Nanobody swaps against a cotton pentacotripeptide-repeat region

The surface this nanobody covers is mostly helical, a patch of aliphatic, aromatic and sulfur-containing side chains bordered by charged residues and a loop. It belongs to the pentacotripeptide-repeat region of a PRORP domain-containing protein from Gossypium. All structures and binding effects here are computed, and none has been measured.

Target sequence: MLKGLCKTGNTGRAVRFLRLMESRGYEPNIVAYNTILDCLCKNGLLKEALDLFSEVKVKGIRPDIFTYTCLIHGMCFGPAGGGNKAFE

Starting nanobody: QVQLQESGGGLVQAGGSLRLSCAASGRTSSIKPMAWFRQTPGKEREFVAAIRLSDGGTLYADSVKGRLTISRGNAKNTVSLQMNVLKPDDTAVYYCAAFSLEGSITPSYWGQGTQVTVSS

This is the structural model for those sequences.
Amino acid sequence: MLKGLCKTGNTGRAVRFLRLMESRGYEPNIVAYNTILDCLCKNGLLKEALDLFSEVKVKGIRPDIFTYTCLIHGMCFGPAGGGNKAFE
Amino acid sequence: QVQLQESGGGLVQAGGSLRLSCAASGRTSSIKPMAWFRQTPGKEREFVAAIRLSDGGTLYADSVKGRLTISRGNAKNTVSLQMNVLKPDDTAVYYCAAFSLEGSITPSYWGQGTQVTVSS
């Protein structure tokens, strides 16, 4: 489901679908977050990816190596789109 | 083909400091961010810090924030990791890594690693 929305460029809808899952009692795991993070980074939305990453940390969900490599790979697509907040 | 060479590892007492360095050589034009990872025996490799070479933007793991600082070195395609207030838990092999646009989300290149040992 999430991968399909991301492939079609519907990143906003993918995030909304994640929110619906949460509101219905599903607790997203790191795999679900990594899927959306990867999608955001590949679509050049690094600021949005860093915001979502901050949420992962606030919720106590442990980032893994794929979480960080998605974000680092997002750095390849140009200057930071969302400023330097997550880089501090 | 890119070669990464780490230096600066060694033995240090808790509370001490070390500076690691990594230089990239070879066909470096495709390299974008460089990063440090570390690994202790029996555990998976863990992200430490990354820096985008073009503008110096950084990313840190929470476990090292405030104590370890990644920066661009004096030479092109060189990064360093300043390690302050070292703890025994920082003992690991530290690996330099480089990423390119052509690669997947995994690093395109890895160094051989440099051992950092922090004694109590």

Numbering runs sequentially along each chain, not by an antibody scheme. In the starting model, binder residues P33, F47, A50 and F99 gather around target I72, while the binder's CDR3 loop reaches target H73 and F77. Each variant makes one swap in the running best, initially this starting design, and is compared with it. Swaps always name binder residues.

What does S100P do in CDR3?

Prediction: The swap is predicted to impair binding and is dropped. Binder S100 only grazes target C76, yet with proline the nanobody cannot be placed reliably on the target. Proline restricts the backbone and removes both an amide hydrogen and the hydroxyl, so it may disturb the loop's shape.

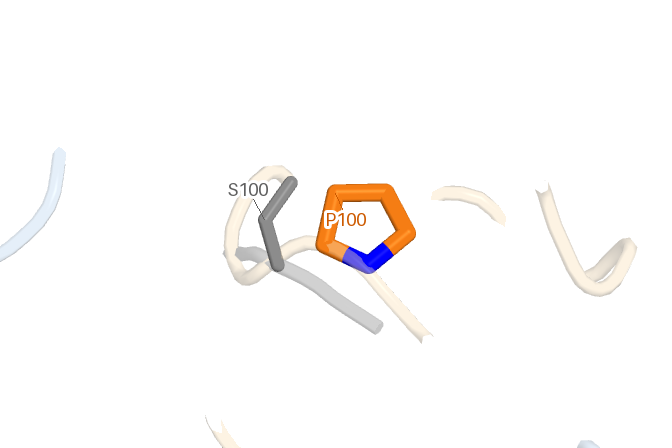
S100P, with the old side chain gray and the new one orange; target residues, blue in close-ups, are too distant to appear here. Throughout, dashed lines are the polar contacts of just the one model drawn; the text counts only contacts that most of the models share.

How does S104G, further along CDR3, fare?

Prediction: Predicted affinity increases, and this variant becomes the running best. Serine and glycine both only brush target H73, but binder R52 gains a hydrogen bond to the backbone of target F77. Glycine may let the loop adopt a bend that seats the nanobody better.

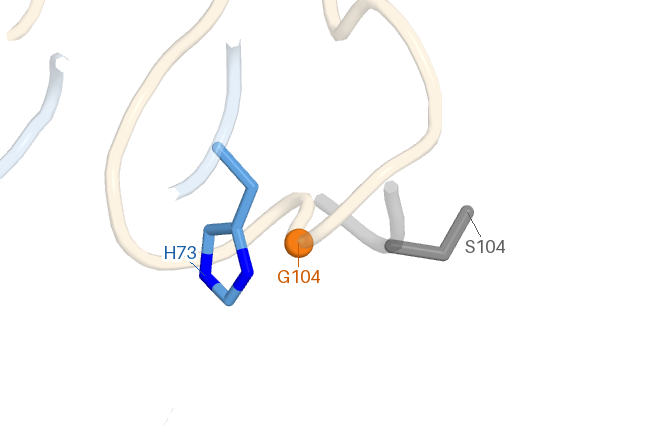
S104G beside target H73.

Does K32R in CDR1 change anything?

Prediction: It scores level with the running best, so lysine stays. Both long, positively charged side chains rest against target C76, and arginine adds no new contact.

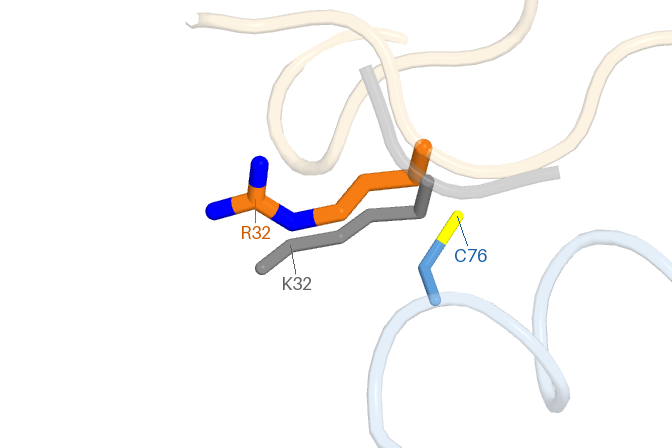
K32R with target C76.

What follows from G56Q in CDR2?

Prediction: Predicted affinity decreases, and glycine is retained. Binder G56 lies at the fringe of target K85, whereas glutamine finds no lasting partner. Binder R52 also loses its hydrogen bond to the target F77 backbone, suggesting that a side chain here shifts CDR2.

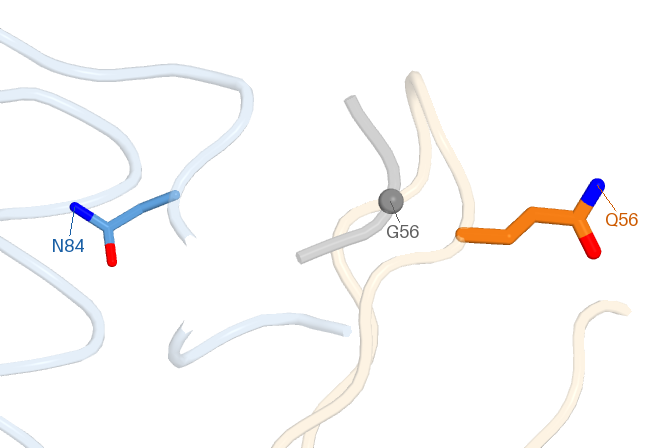
G56Q near target N84.

What happens when I105Q puts a polar side chain into CDR3?

Prediction: Modelled binding is essentially unchanged, and the swap is not kept. Binder I105 lies against target F66, T69, C70 and H73. Glutamine preserves those contacts and adds a hydrogen bond to target D38, whose benefit may be offset by the cost of taking an amide out of water.

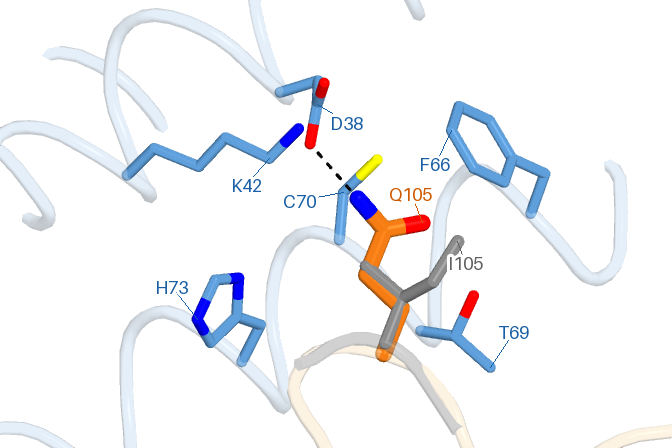
I105Q among target D38, K42, F66, T69, C70 and H73.

How does S100G compare with the running best?

Prediction: It scores far below and is discarded. Glycine still grazes target C76 as serine does, but target F77 loses both its backbone hydrogen bond from binder R52 and its packing with binder L101. Serine may therefore matter mainly for holding CDR3 in shape, a job that neither flexible glycine nor constrained proline seems to do.

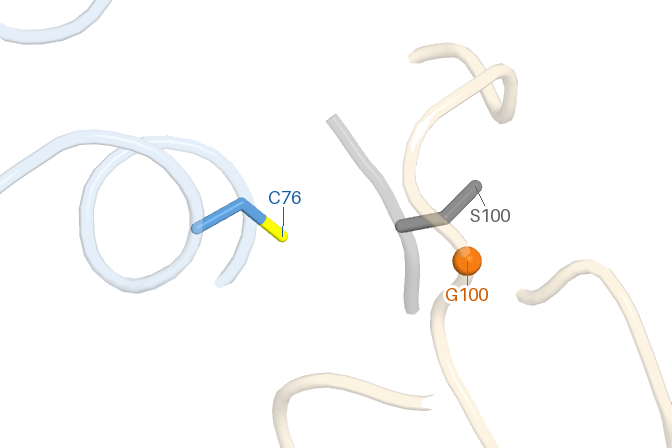
S100G beside target C76.

What is the effect of G104T?

Prediction: Threonine is predicted to impair binding, so glycine remains. A marginal contact with target H73 becomes a backbone hydrogen bond, and binder K32, R52 and L59 gain packing with target F77, C76 and F87, respectively. However, binder P33 loses target M75, and R52 loses its bond to the F77 backbone. The branched side chain may force a less favorable fit overall.

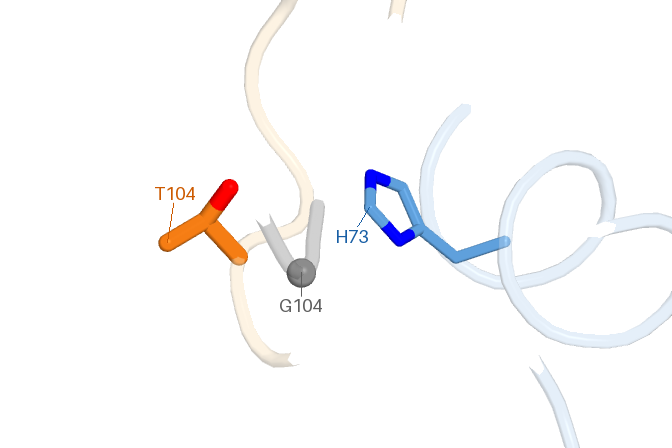
G104T with target H73.

Where does P33V in CDR1 stand?

Prediction: It is predicted to improve binding and joins S104G in the running best. Valine touches the same target residues as proline: I72, M75 and C76. Elsewhere, binder R52, L59 and A61 gain packing with target G78, M75 and Y68, respectively, although R52 gives up its bond to the F77 backbone. A compact hydrophobic side chain without proline's ring may let the surfaces settle together more closely.

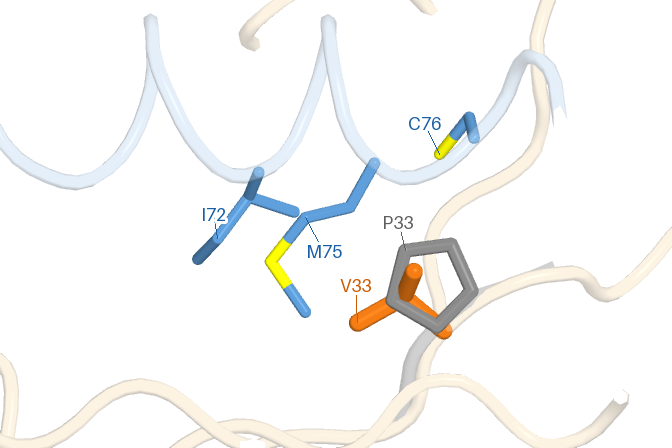
P33V against target I72, M75 and C76.

What does V33L do at the same position?

Prediction: Predicted affinity decreases sharply, and valine stays. Leucine also reaches target I72, M75 and C76, but binder R52 loses contact with target G78, while binder K65 picks up target E88. The space probably accommodates proline or valine more easily than the longer leucine.

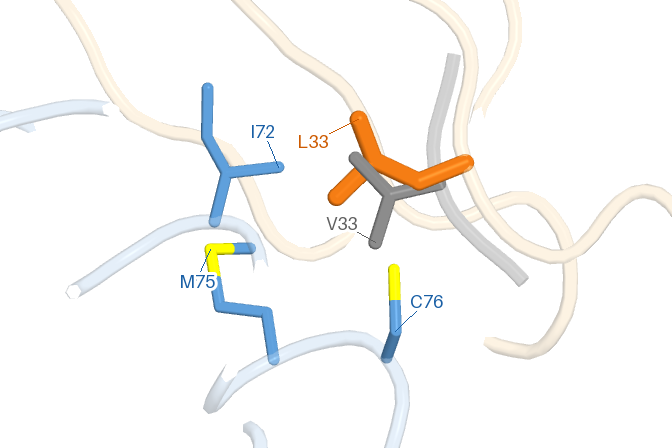
V33L against target I72, M75 and C76.

How does the added hydroxyl of F99Y affect the design?

Prediction: This CDR3 swap is predicted to impair binding severely and is rejected. Either ring contacts target I72. The variant even gains backbone hydrogen bonds from binder T58 to target F87 and from binder G103 to target H73, plus a salt bridge between binder K65 and target E88. These contacts do not explain the loss, though burying a hydroxyl in a nonpolar site is a possible cause.

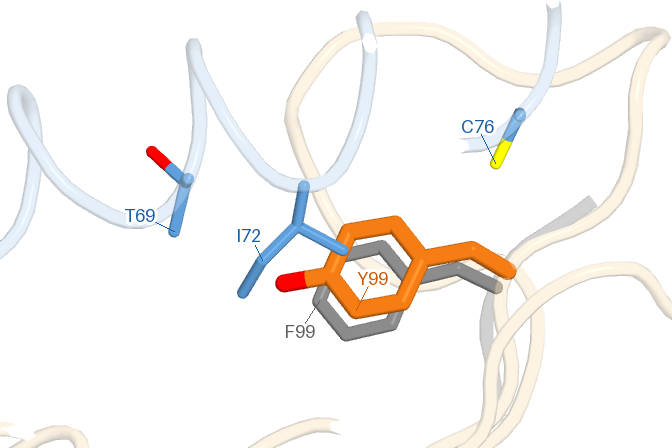
F99Y with target T69, I72 and C76.

What comes of introducing an aromatic ring with I105F?

Prediction: The variant scores below the running best and is set aside. Phenylalanine leaves isoleucine's site on target F66, T69, C70 and H73 and lies against target D38 and K42. Binder A61 and D62 also lose their contacts with target Y68. The ring may be too bulky for the original site.

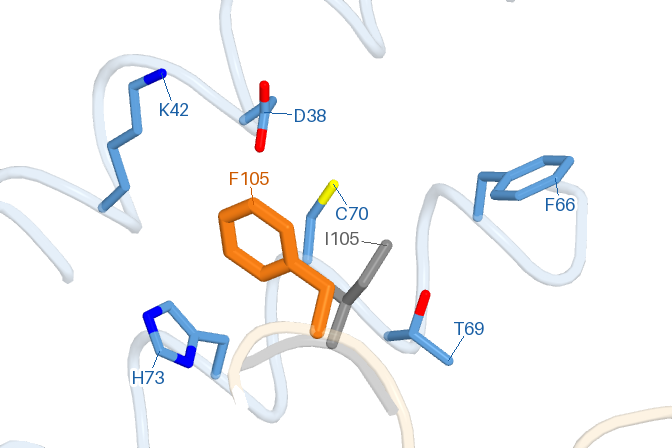
I105F among target D38, K42, F66, T69, C70 and H73.

Does S29F in CDR1 make a difference?

Prediction: Predicted affinity holds steady, and serine is kept. Neither residue engages the target consistently, so the ring has little to work with. Elsewhere, a backbone hydrogen bond forms between binder T58 and target F87, while that between binder D62 and target Y68 disappears.

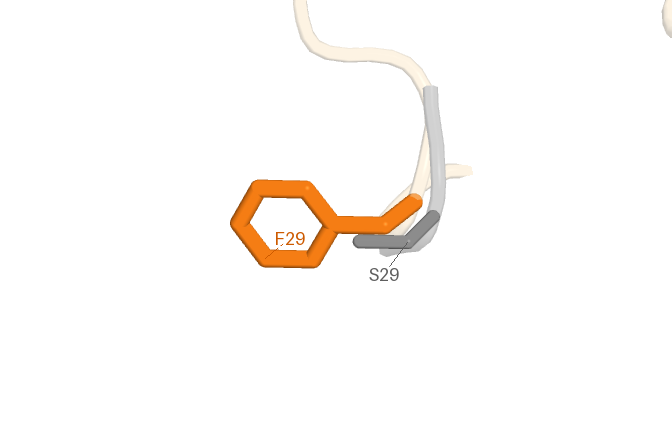
S29F, with no target residue near enough to draw.

How does G104Y fare?

Prediction: It scores below the running best, which keeps glycine. Where glycine merely skims target H73, tyrosine makes a backbone hydrogen bond to it, and also packs and hydrogen bonds with target K42. Binder A61 and D62, however, lose their hold on target Y68. As with threonine, local gains seem to come at the expense of the wider fit.

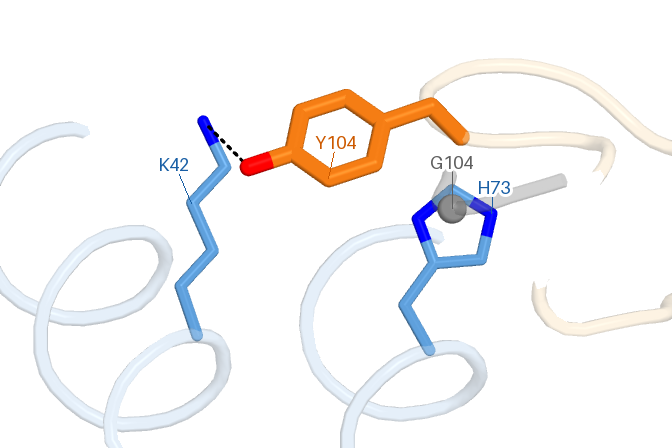
G104Y with target K42 and H73.

What is the result of R52Q in CDR2?

Prediction: Predicted affinity decreases steeply, so arginine stays. Binder R52 hydrogen bonds to the backbone of target M75 and lies along target M75, G78 and P79. With glutamine, no dependable binding arrangement emerges. The shorter, neutral side chain probably cannot reproduce arginine's reach and bonding at the end of this helix.

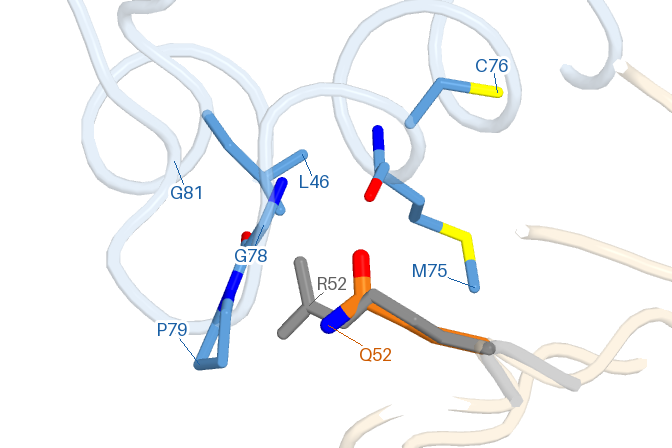
R52Q laid onto the earlier design's pose, with target L46, M75, C76, G78, P79 and G81.

What does shortening a side chain with I105V do?

Prediction: The variant scores about even with the running best and is not adopted. Valine keeps target F66, T69 and C70 but no longer reaches H73, so that contact appears dispensable. Binder K65 gains a salt bridge with target E88, while binder D62 loses its hydrogen bond to target Y68.

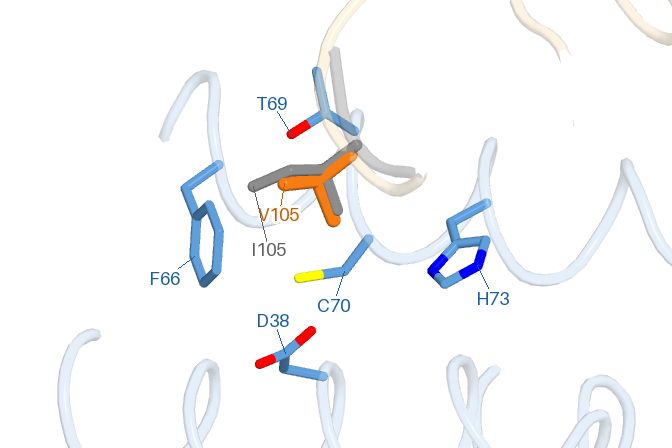
I105V among target D38, F66, T69, C70 and H73.

Where does S100T land?

Prediction: The swap is predicted to leave binding much as it is, and serine remains. Both residues make only glancing contact with target C76. Given the proline and glycine results, a small hydroxyl-bearing residue may be what supports the loop here.

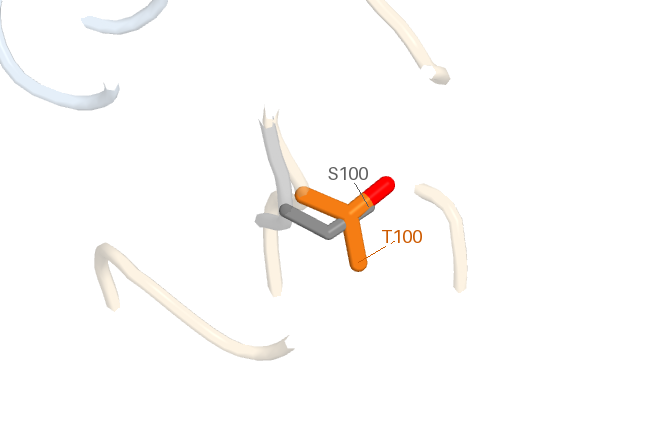
S100T, with no target residue within drawing range.

How does K32R behave now that its neighbor is V33?

Prediction: Predicted affinity again shows no clear change, and lysine is retained. Either side chain leans on target C76. Binder D62 loses its backbone hydrogen bond to target Y68, at no evident cost.

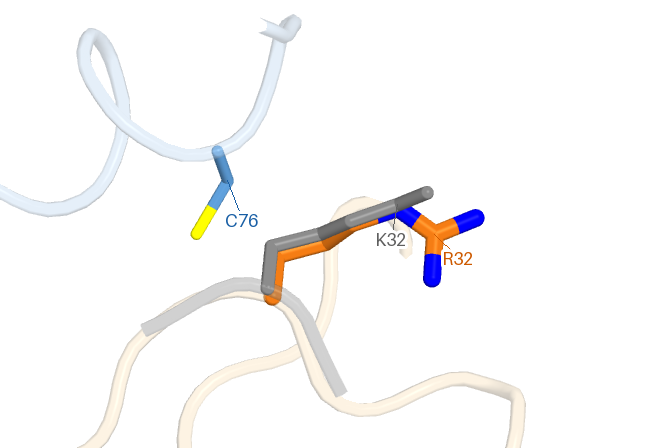
K32R beside target C76.

What is the effect of S54F in CDR2?

Prediction: It scores on a par with the running best and is not carried forward. Phenylalanine, like serine, only skirts target P79, so its extra hydrophobic surface seems to go unused.

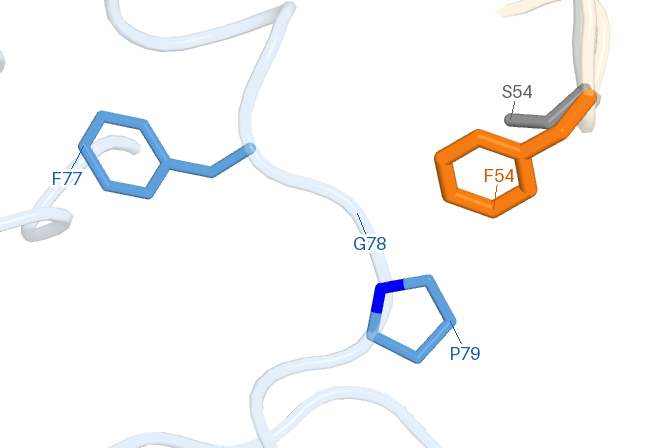
S54F near target F77, G78 and P79.

How does I105N compare?

Prediction: Modelled binding stays about the same, and isoleucine is kept. Asparagine gives up target F66, C70 and H73, retaining T69 and adding a backbone hydrogen bond to it. Binder A61 and D62 lose target Y68, while binder K65 gains packing and a salt bridge with target E88. These gains and losses may roughly cancel.

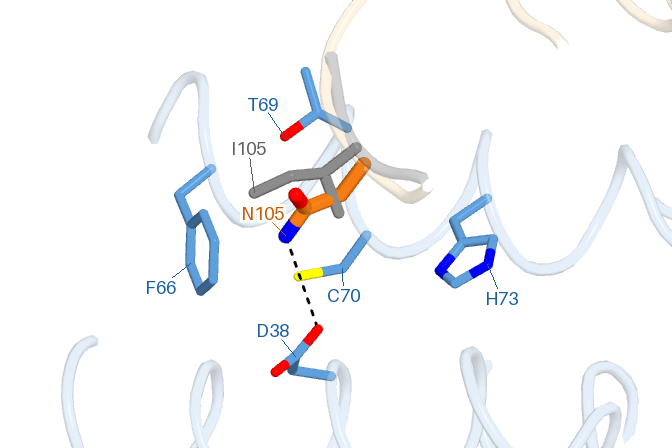
I105N among target D38, F66, T69, C70 and H73.

The best design overall is P33V/S104G, which scores far above the starting nanobody and has a confidently predicted interface.

Final nanobody: QVQLQESGGGLVQAGGSLRLSCAASGRTSSIKVMAWFRQTPGKEREFVAAIRLSDGGTLYADSVKGRLTISRGNAKNTVSLQMNVLKPDDTAVYYCAAFSLEGGITPSYWGQGTQVTVSS

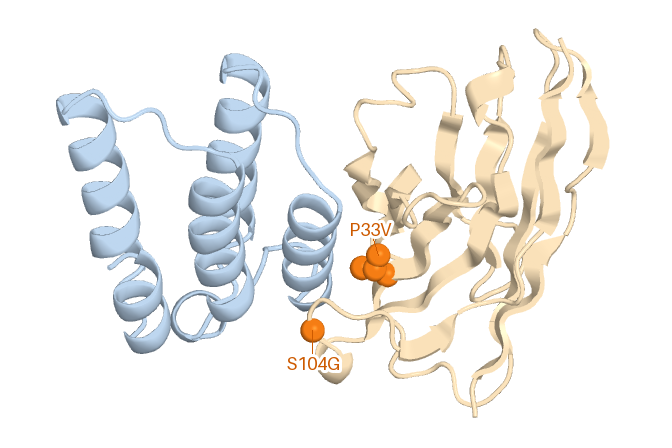
The whole final complex, with the target pale blue, the binder pale orange and the P33V/S104G changes as orange spheres.

The predictions favor a binder that covers the target's hydrophobic helical face with closely fitted nonpolar side chains. Binder V33, F47, A50 and F99 surround target I72, while framework residues F37, F47, L59 and A61 together cover target I65, Y68, T69, L71 and M75. Binder K32 and L101 meet target C76, with L101 also reaching F77. At the margins, binder R52 bonds to the target M75 backbone and binder D62 pairs with target K57. The framework's role rests on modelled contacts alone, since no swap tests it.

Among the binder positions varied, the predictions favor compact valine at 33, arginine at 52 and phenylalanine at 99, where leucine, glutamine and tyrosine, respectively, are very costly. They also favor glycine at 56 and 104 and serine or threonine at 100, probably for loop shape, and they count against proline or glycine at 100. Position 105 accepts aliphatic or amide side chains, but phenylalanine is best avoided there. Rings at the peripheral positions 29 and 54 bring no predicted gain, nor does arginine at 32. On this surface, an extra hydrogen bond is not enough to raise predicted affinity, and side-chain size and loop fit appear to matter more.